The target is an RcnB family protein from Ramlibacter algicola.

Target sequence: MHVPHGPEFRRGARLPHELRARPYVVGNWRAYHLAPPRRGYEWVQVGPDFVLTAIGSGVIATVVLR

Starting minibinder sequence: SIKRELARAKAKIESLAPKLDGEFADEVELILDIANEYLARLDRIEEGGQEGGEAAAELLAEVANFISVIRDLIAEMRRALAEQRRNQ

Folding the sequences together gives this model.
């Protein structure tokens, strides 16, 4: 099982720098039935899951487990 | 105590944010919301007194990790403030 459930994959953690670039940033969030990201945030896909992160800092606001 | 460390880190963010004219507004809002959530959870453990040892230990580890995130943001904000003042 791959699960992004270490201390680095929860609300308040900082997403690893490697995951904050293409191809992991999700532009087509509607296709995944995700909520629209608020200004300054982006969805990032981590395996089957998605995290909403602050673009500048990489701080995770929300984790959606799929 | 880790609760005191978190409160101190939160206060530092609150002190720096006005000096940066909104540059970090989104991150600050998120960080302060999360800090308040952790402080409330820590208060509940202190008030209840009977939180399971494993659950309490997990919370303390989460808070410790979050404090490191705040400290990184503080460092970024300090660098931004220094750069701002250098350009004036």
């Amino acid at each position: 099982m791959h699960v992004p459930h270490g201390p680095e994959f929860r609300r308040g953690a900082r997403l690893p720098h490697e995951l904050r670039a293409r191809p992991y940033v999700v532009g087509n969030w509607r296709a995944y039935h995700l909520a629209p990201p608020r200004r300054g945030y982006e969805w990032v896909q981590v395996g089957p899951d998605f995290v909403l992160t602050a673009i500048g800092s990489g701080v995770i606001a929300t984790v959606v487990l799929r | 105590s880790i609760k005191r460390e978190l409160a101190r880190a939160k206060a530092k963010i609150e002190s720096l944010a006005p000096k940066l004219d909104g540059e970090f507004a989104d991150e600050v809002e998120l960080i302060l919301d999360i800090a308040n959530e952790y402080l409330a959870r820590l208060d509940r453990i202190e008030e209840g007194g009977q939180e399971g040892g494993e659950a309490a230990a997990e919370l303390l580890a989460e808070v410790a990790n979050f404090i490191s995130v705040i400290r990184d943001l503080i460092a970024e904000m300090r660098r931004a403030l220094a750069e701002q003042r250098r350009n004036q």

All structures and binding outcomes described here are computed predictions, not measurements.

## Mutant 1: A35S

Binder Ala35, in helix 2, has no steady contact with the target. With serine there, the design is expected to be a stronger binder and becomes the running best. Ser35 makes no steady contact either, and a salt bridge from binder Asp72 to target Arg14 disappears, so the contacts do not explain the gain.

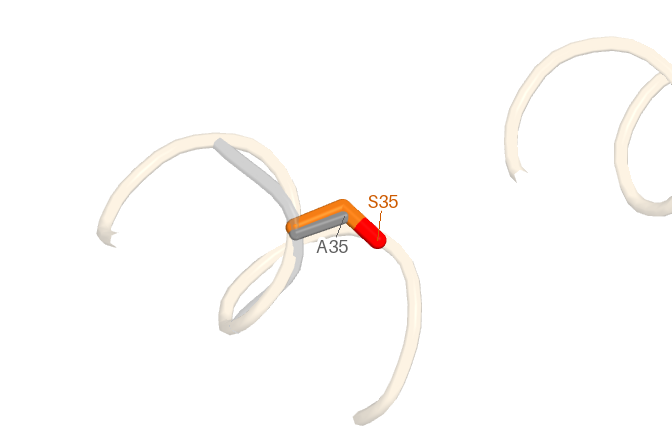
A35S, with the old side chain gray and the new one orange; target residues, blue in the close-ups, are too distant to appear here. Throughout, dashed lines are the polar contacts of just the one model drawn; only those that persist from model to model count as bonds in the text.

## Mutant 2: I31W and E62Y

Binder Ile31 (helix 2) grazes target Val59, and binder Glu62 (helix 3) lies against target Arg10. Predicted affinity is far lower with these replacements. The binder adopts a different pose, with Trp31 on target Ala35 and Pro36, and Tyr62 on target His33 and Arg66. Two large rings may not fit the original arrangement, though their effects cannot be separated.

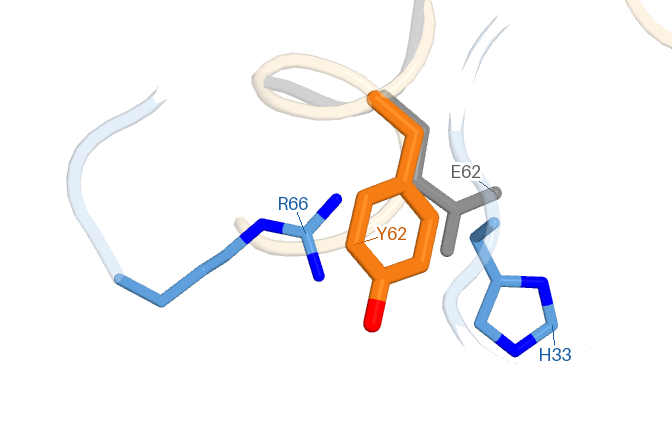
E62Y with target His33 and Arg66, the old binder laid onto the new pose.

## Mutant 3: E62R

This replacement reverses the charge of binder Glu62, next to target Arg10. It is predicted to diminish binding sharply. Arg62 still touches Arg10, bringing two positive groups together, and a backbone hydrogen bond between binder Asp26 and target Tyr41 is lost. Repulsion is the likely cause.

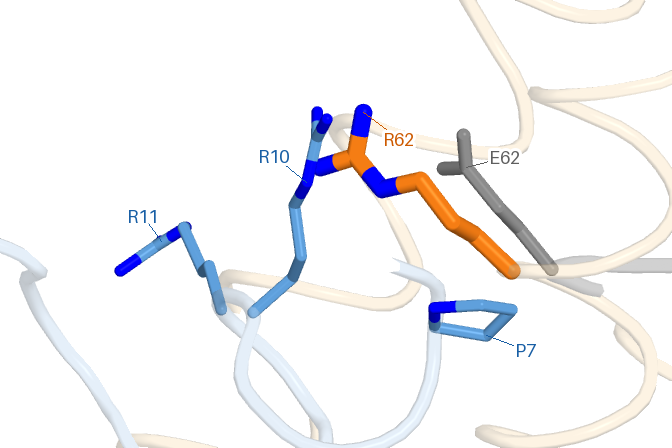
E62R with target Pro7, Arg10 and Arg11.

## Mutant 4: L30S and F66S

Binder Leu30 (helix 2) rests on target Val59 and Ala61, while binder Phe66 (helix 3) covers target Gly12. The double serine mutant is far inferior by the score, and the model cannot place it reliably. Small polar side chains probably leave these nonpolar surfaces uncovered, but the loss cannot be assigned to either replacement alone.

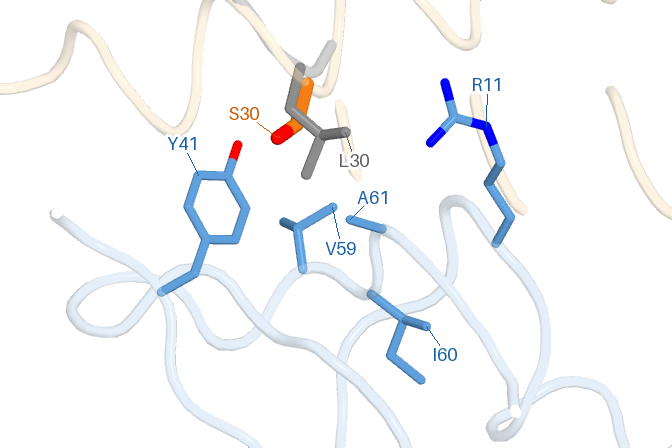
L30S with target Tyr41, Val59 and Ala61 among its neighbors, the mutant laid onto the earlier pose.

## Mutant 5: A61S

The binder's own Ala61, in helix 3, forms no lasting contact with the target. Serine is predicted to be tolerated, with about the same outcome as the running best, and is not kept. Ser61 also stays off the target, which may be why the added hydroxyl matters little.

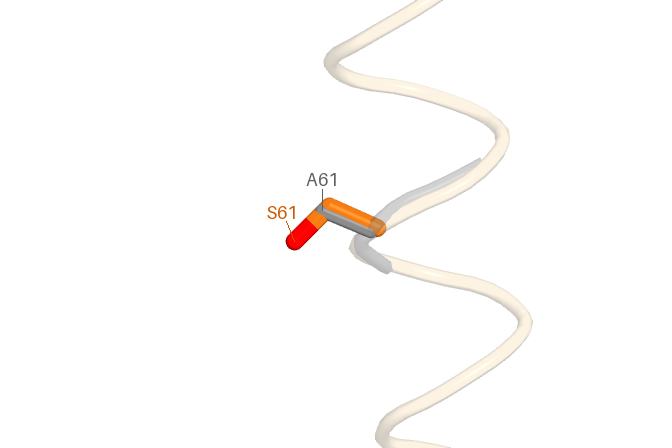
A61S, with no target residue near enough to draw.

## Mutant 6: E76K

Binder Glu76, in helix 3, forms a salt bridge with target Arg14. The lysine mutant is expected to be a weaker binder. Lys76 only brushes target Ser57, and binder Asp72 pairs with Arg14 instead. Binder Asp26 loses its hydrogen bond to target Tyr41, and binder Glu27 leaves target Ser57. Arg14 seems to favor an acid at binder position 76, with Asp72 an incomplete substitute.

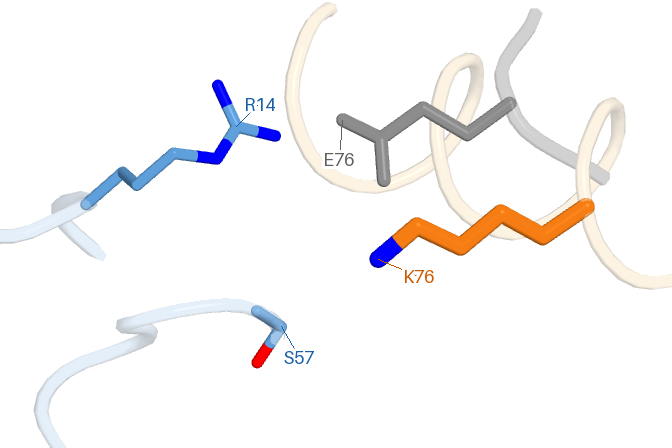
E76K with target Arg14 and Ser57.

## Mutant 7: E37Q

Binder Glu37, in helix 2, pairs with target Arg11 in a salt bridge. Glutamine, similar in shape but neutral, is predicted to be very damaging. Gln37 hardly reaches Arg11, and binder Glu27 loses contact with target Ser57. New salt bridges from binder Asp33 and Asp72 to target Arg11 and Arg14, respectively, do not compensate. The charge at this particular position appears to matter.

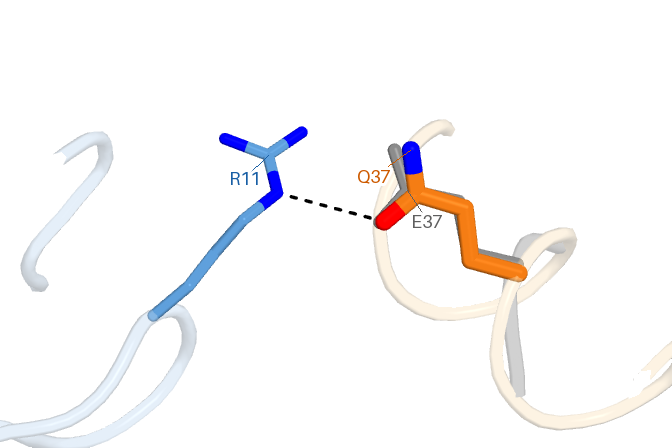
E37Q with target Arg11.

## Mutant 8: I34Y

Binder Ile34, in helix 2, sits against target Arg11 and Gly12. Tyrosine makes the design far inferior to the running best by the score. No dependable pose emerges, so new contacts cannot be read. Glycine has no side chain and lets a partner approach the backbone closely, and a long aromatic ring may be too bulky for that fit.

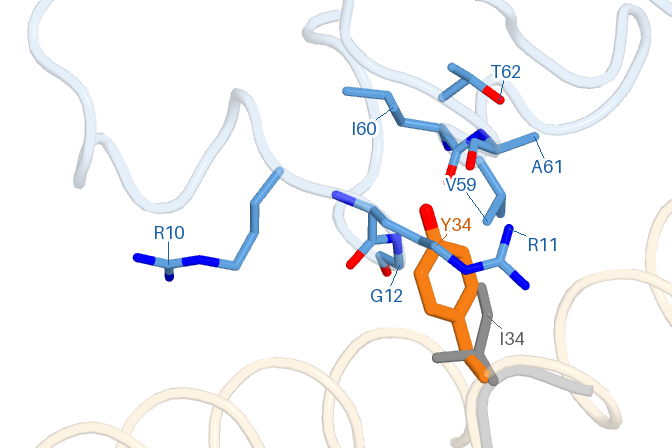
I34Y with nearby target residues including Arg11, Gly12 and Val59, the mutant laid onto the earlier pose.

## Mutant 9: E29F and E76V

Binder Glu29 (helix 2) and Glu76 form salt bridges with target Arg38 and Arg14, respectively. Making both nonpolar is predicted to diminish binding greatly. Neither new side chain holds a target contact. Binder Asp72 again takes up Arg14, and binder Glu27 comes away from target Ser57. Losing two charge pairs is a plausible cause, although each one's share is unknown.

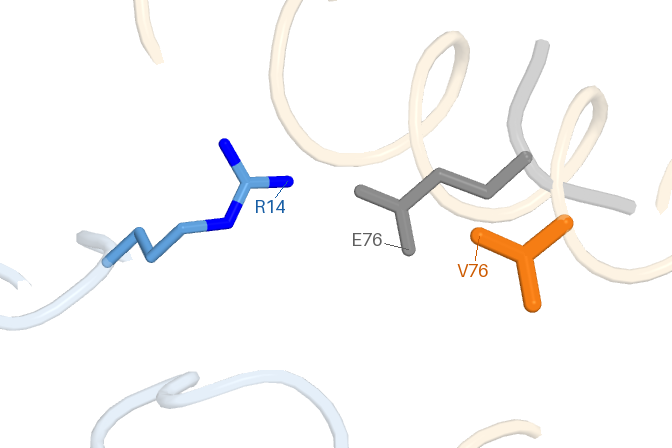
E76V with target Arg14.

## Mutant 10: E37P

Proline takes the place of binder Glu37, the partner of target Arg11. Predicted affinity is lower. Pro37 has no steady target contact, while binder Val69 gains one with target Ala13. The missing salt bridge again offers a reason. Proline can also disturb a helix, yet it costs less than glutamine does, a difference the contacts leave unclear.

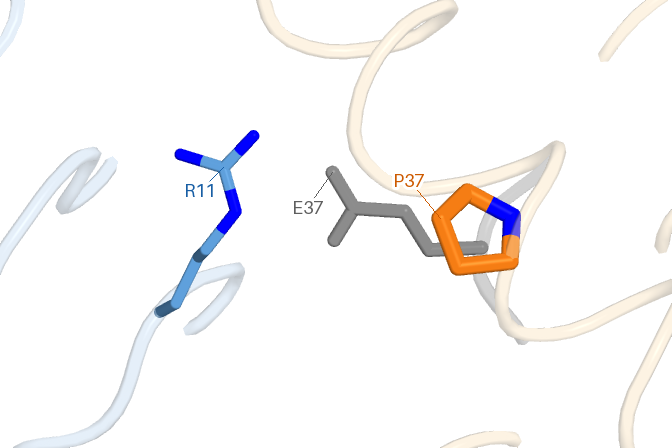
E37P with target Arg11.

## Mutant 11: E37M

Methionine puts a long, uncharged side chain where binder Glu37 meets target Arg11. This mutant is expected to be a much weaker binder, and its position on the target is uncertain. Glutamine, proline and methionine differ widely, but all lack the negative charge, which suggests that the carboxylate is what Arg11 needs.

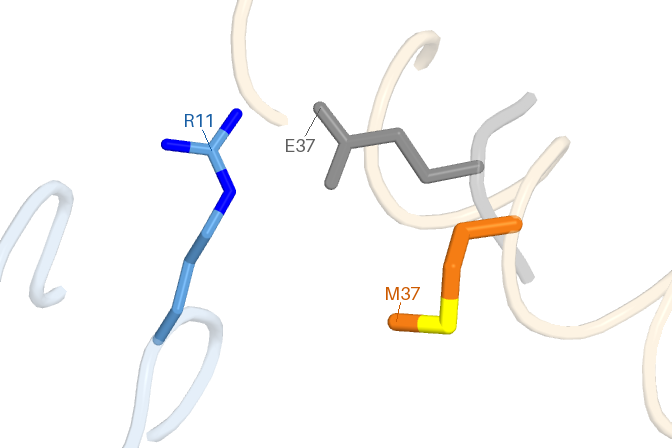
E37M with target Arg11.

## Mutant 12: L73I

Binder Leu73, in helix 3, makes no consistent contact with the target. Its isomer isoleucine is predicted to boost binding, and the mutant becomes the running best, retaining Ser35. Ile73 lightly touches target Arg14, Ser57 and Val59. Branching closer to the backbone may fit this spot better, though the new contacts are faint.

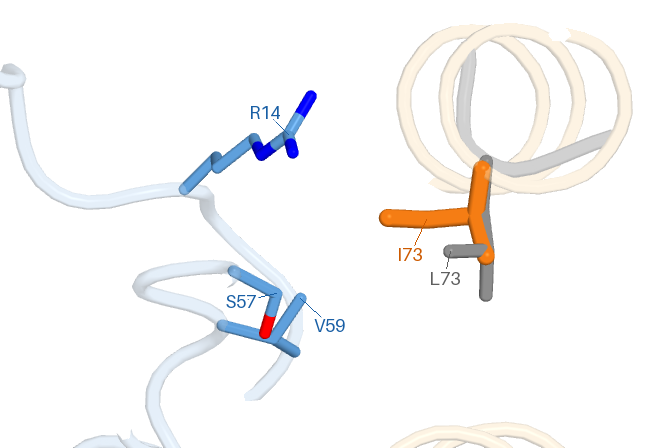
L73I with target Arg14, Ser57 and Val59.

## Mutant 13: D26F and L30Q

In helix 2, binder Asp26 shares a backbone hydrogen bond with target Tyr41, and binder Leu30 contacts target Val59 and Ala61. Together the replacements are predicted to be severely damaging, and the model finds no trustworthy pose. As in mutant 4, a polar residue at binder position 30 may suit the nonpolar strand surface poorly, but the bulky Phe26 could also be responsible.

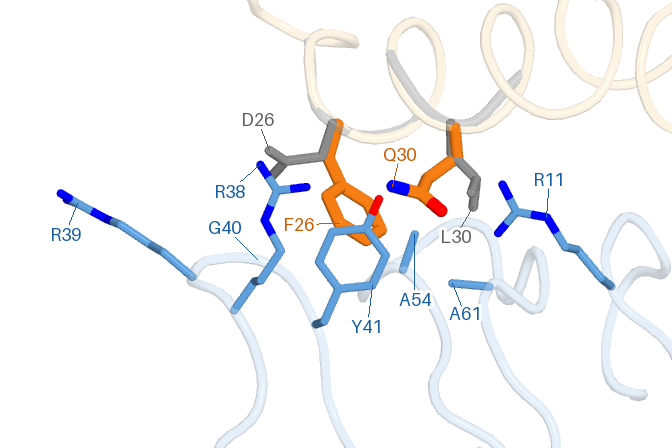
L30Q and D26F near target Arg38, Gly40, Tyr41 and Ala61, the mutant laid onto the earlier pose.

## Mutant 14: E29D

This replacement shortens binder Glu29, which pairs with target Arg38, by one carbon. Predicted affinity is essentially unchanged, and the running best keeps glutamate. Asp29 has no steady target contact, so this salt bridge seems dispensable, at least while the negative charge remains.

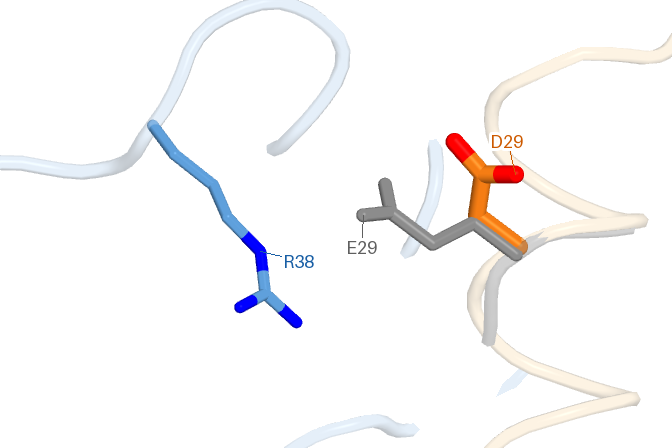
E29D with target Arg38.

## Mutant 15: E27D and A75P

Binder Glu27 (helix 2) leans on target Ser57, while binder Ala75 (helix 3) has no regular target contact. The pair of replacements is predicted to be advantageous, and both join Ser35 and Ile73 in the running best.

Asp27 nestles against target Ala54, Gly56 and Ser57, hydrogen bonding to the backbone of Gly56 and Ser57 and to the Ser57 side chain. Binder Phe24, Asp26 and Ile73 settle onto target Gly56, Gly40 and Arg14, respectively, while the hydrogen bond to target Tyr41 is lost. Pro75 stays off the target. The shorter acid plausibly places its carboxylate well for this loop, but neither replacement is tested alone.

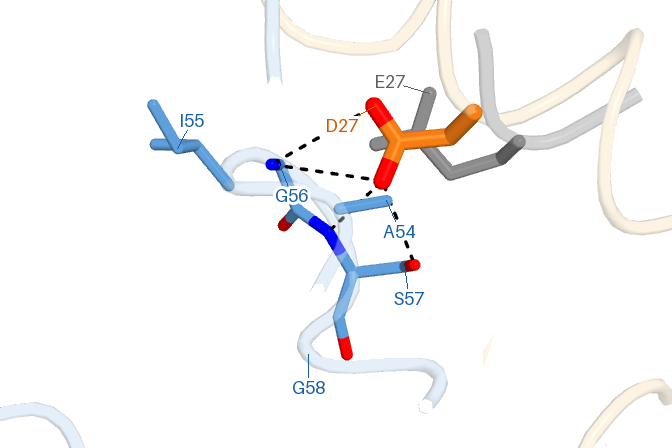
E27D with target residues Ala54 through Gly58.

## Mutant 16: E23D

Binder Glu23, in the loop before helix 2, just skims target Gly56. Aspartate scores about level with the running best and is not carried forward. Asp23 has no steady target contact, and binder Phe24 also loses touch with Gly56, suggesting that these edge contacts contribute little.

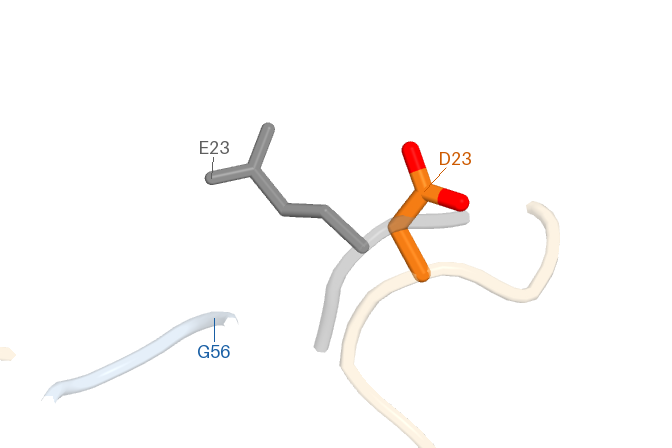
E23D with target Gly56.

## What the target wants

The overall best design is mutant 15, carrying E27D, A35S, L73I and A75P. It is expected to be a much stronger binder than the starting design, and its interface is predicted with confidence.

Final sequence: SIKRELARAKAKIESLAPKLDGEFADDVELILDISNEYLARLDRIEEGGQEGGEAAAELLAEVANFISVIRDIIPEMRRALAEQRRNQ

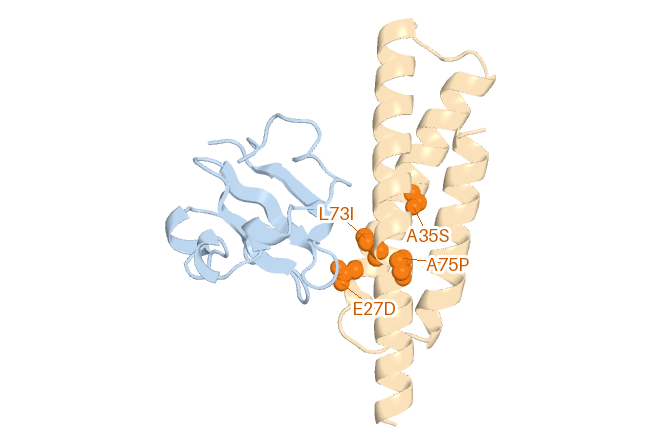
The final complex, with the target pale blue, the binder pale orange and the side chains that differ from the start as orange spheres.

The predictions favor a nonpolar center on binder helices 2 and 3. Binder Leu30 covers target Tyr41, Val59 and Ala61, binder Ile34 meets target Arg11 and Gly12, and binder Phe66 also lies over Gly12. The evidence for Leu30 and Phe66 comes only from double replacements. Nearby, isoleucine is preferred to leucine at binder position 73, against target Arg14 and Ser57.

Around that center, the predictions favor acids facing the target's arginines: binder Glu37 for Arg11 most clearly, Glu76 for Arg14, and Glu62 beside Arg10. The bridge from binder Glu29 to target Arg38 appears less important. A short acid at binder position 27 seems to suit the target's Gly56 and Ser57 loop, though it is tested only alongside binder Pro75. Binder Ser35 is favored for reasons the contacts do not show.

The modelled outcomes argue against positive charge at binder positions 62 and 76, uncharged residues at 37, a large ring at 34, and probably polar side chains at 30 and 66.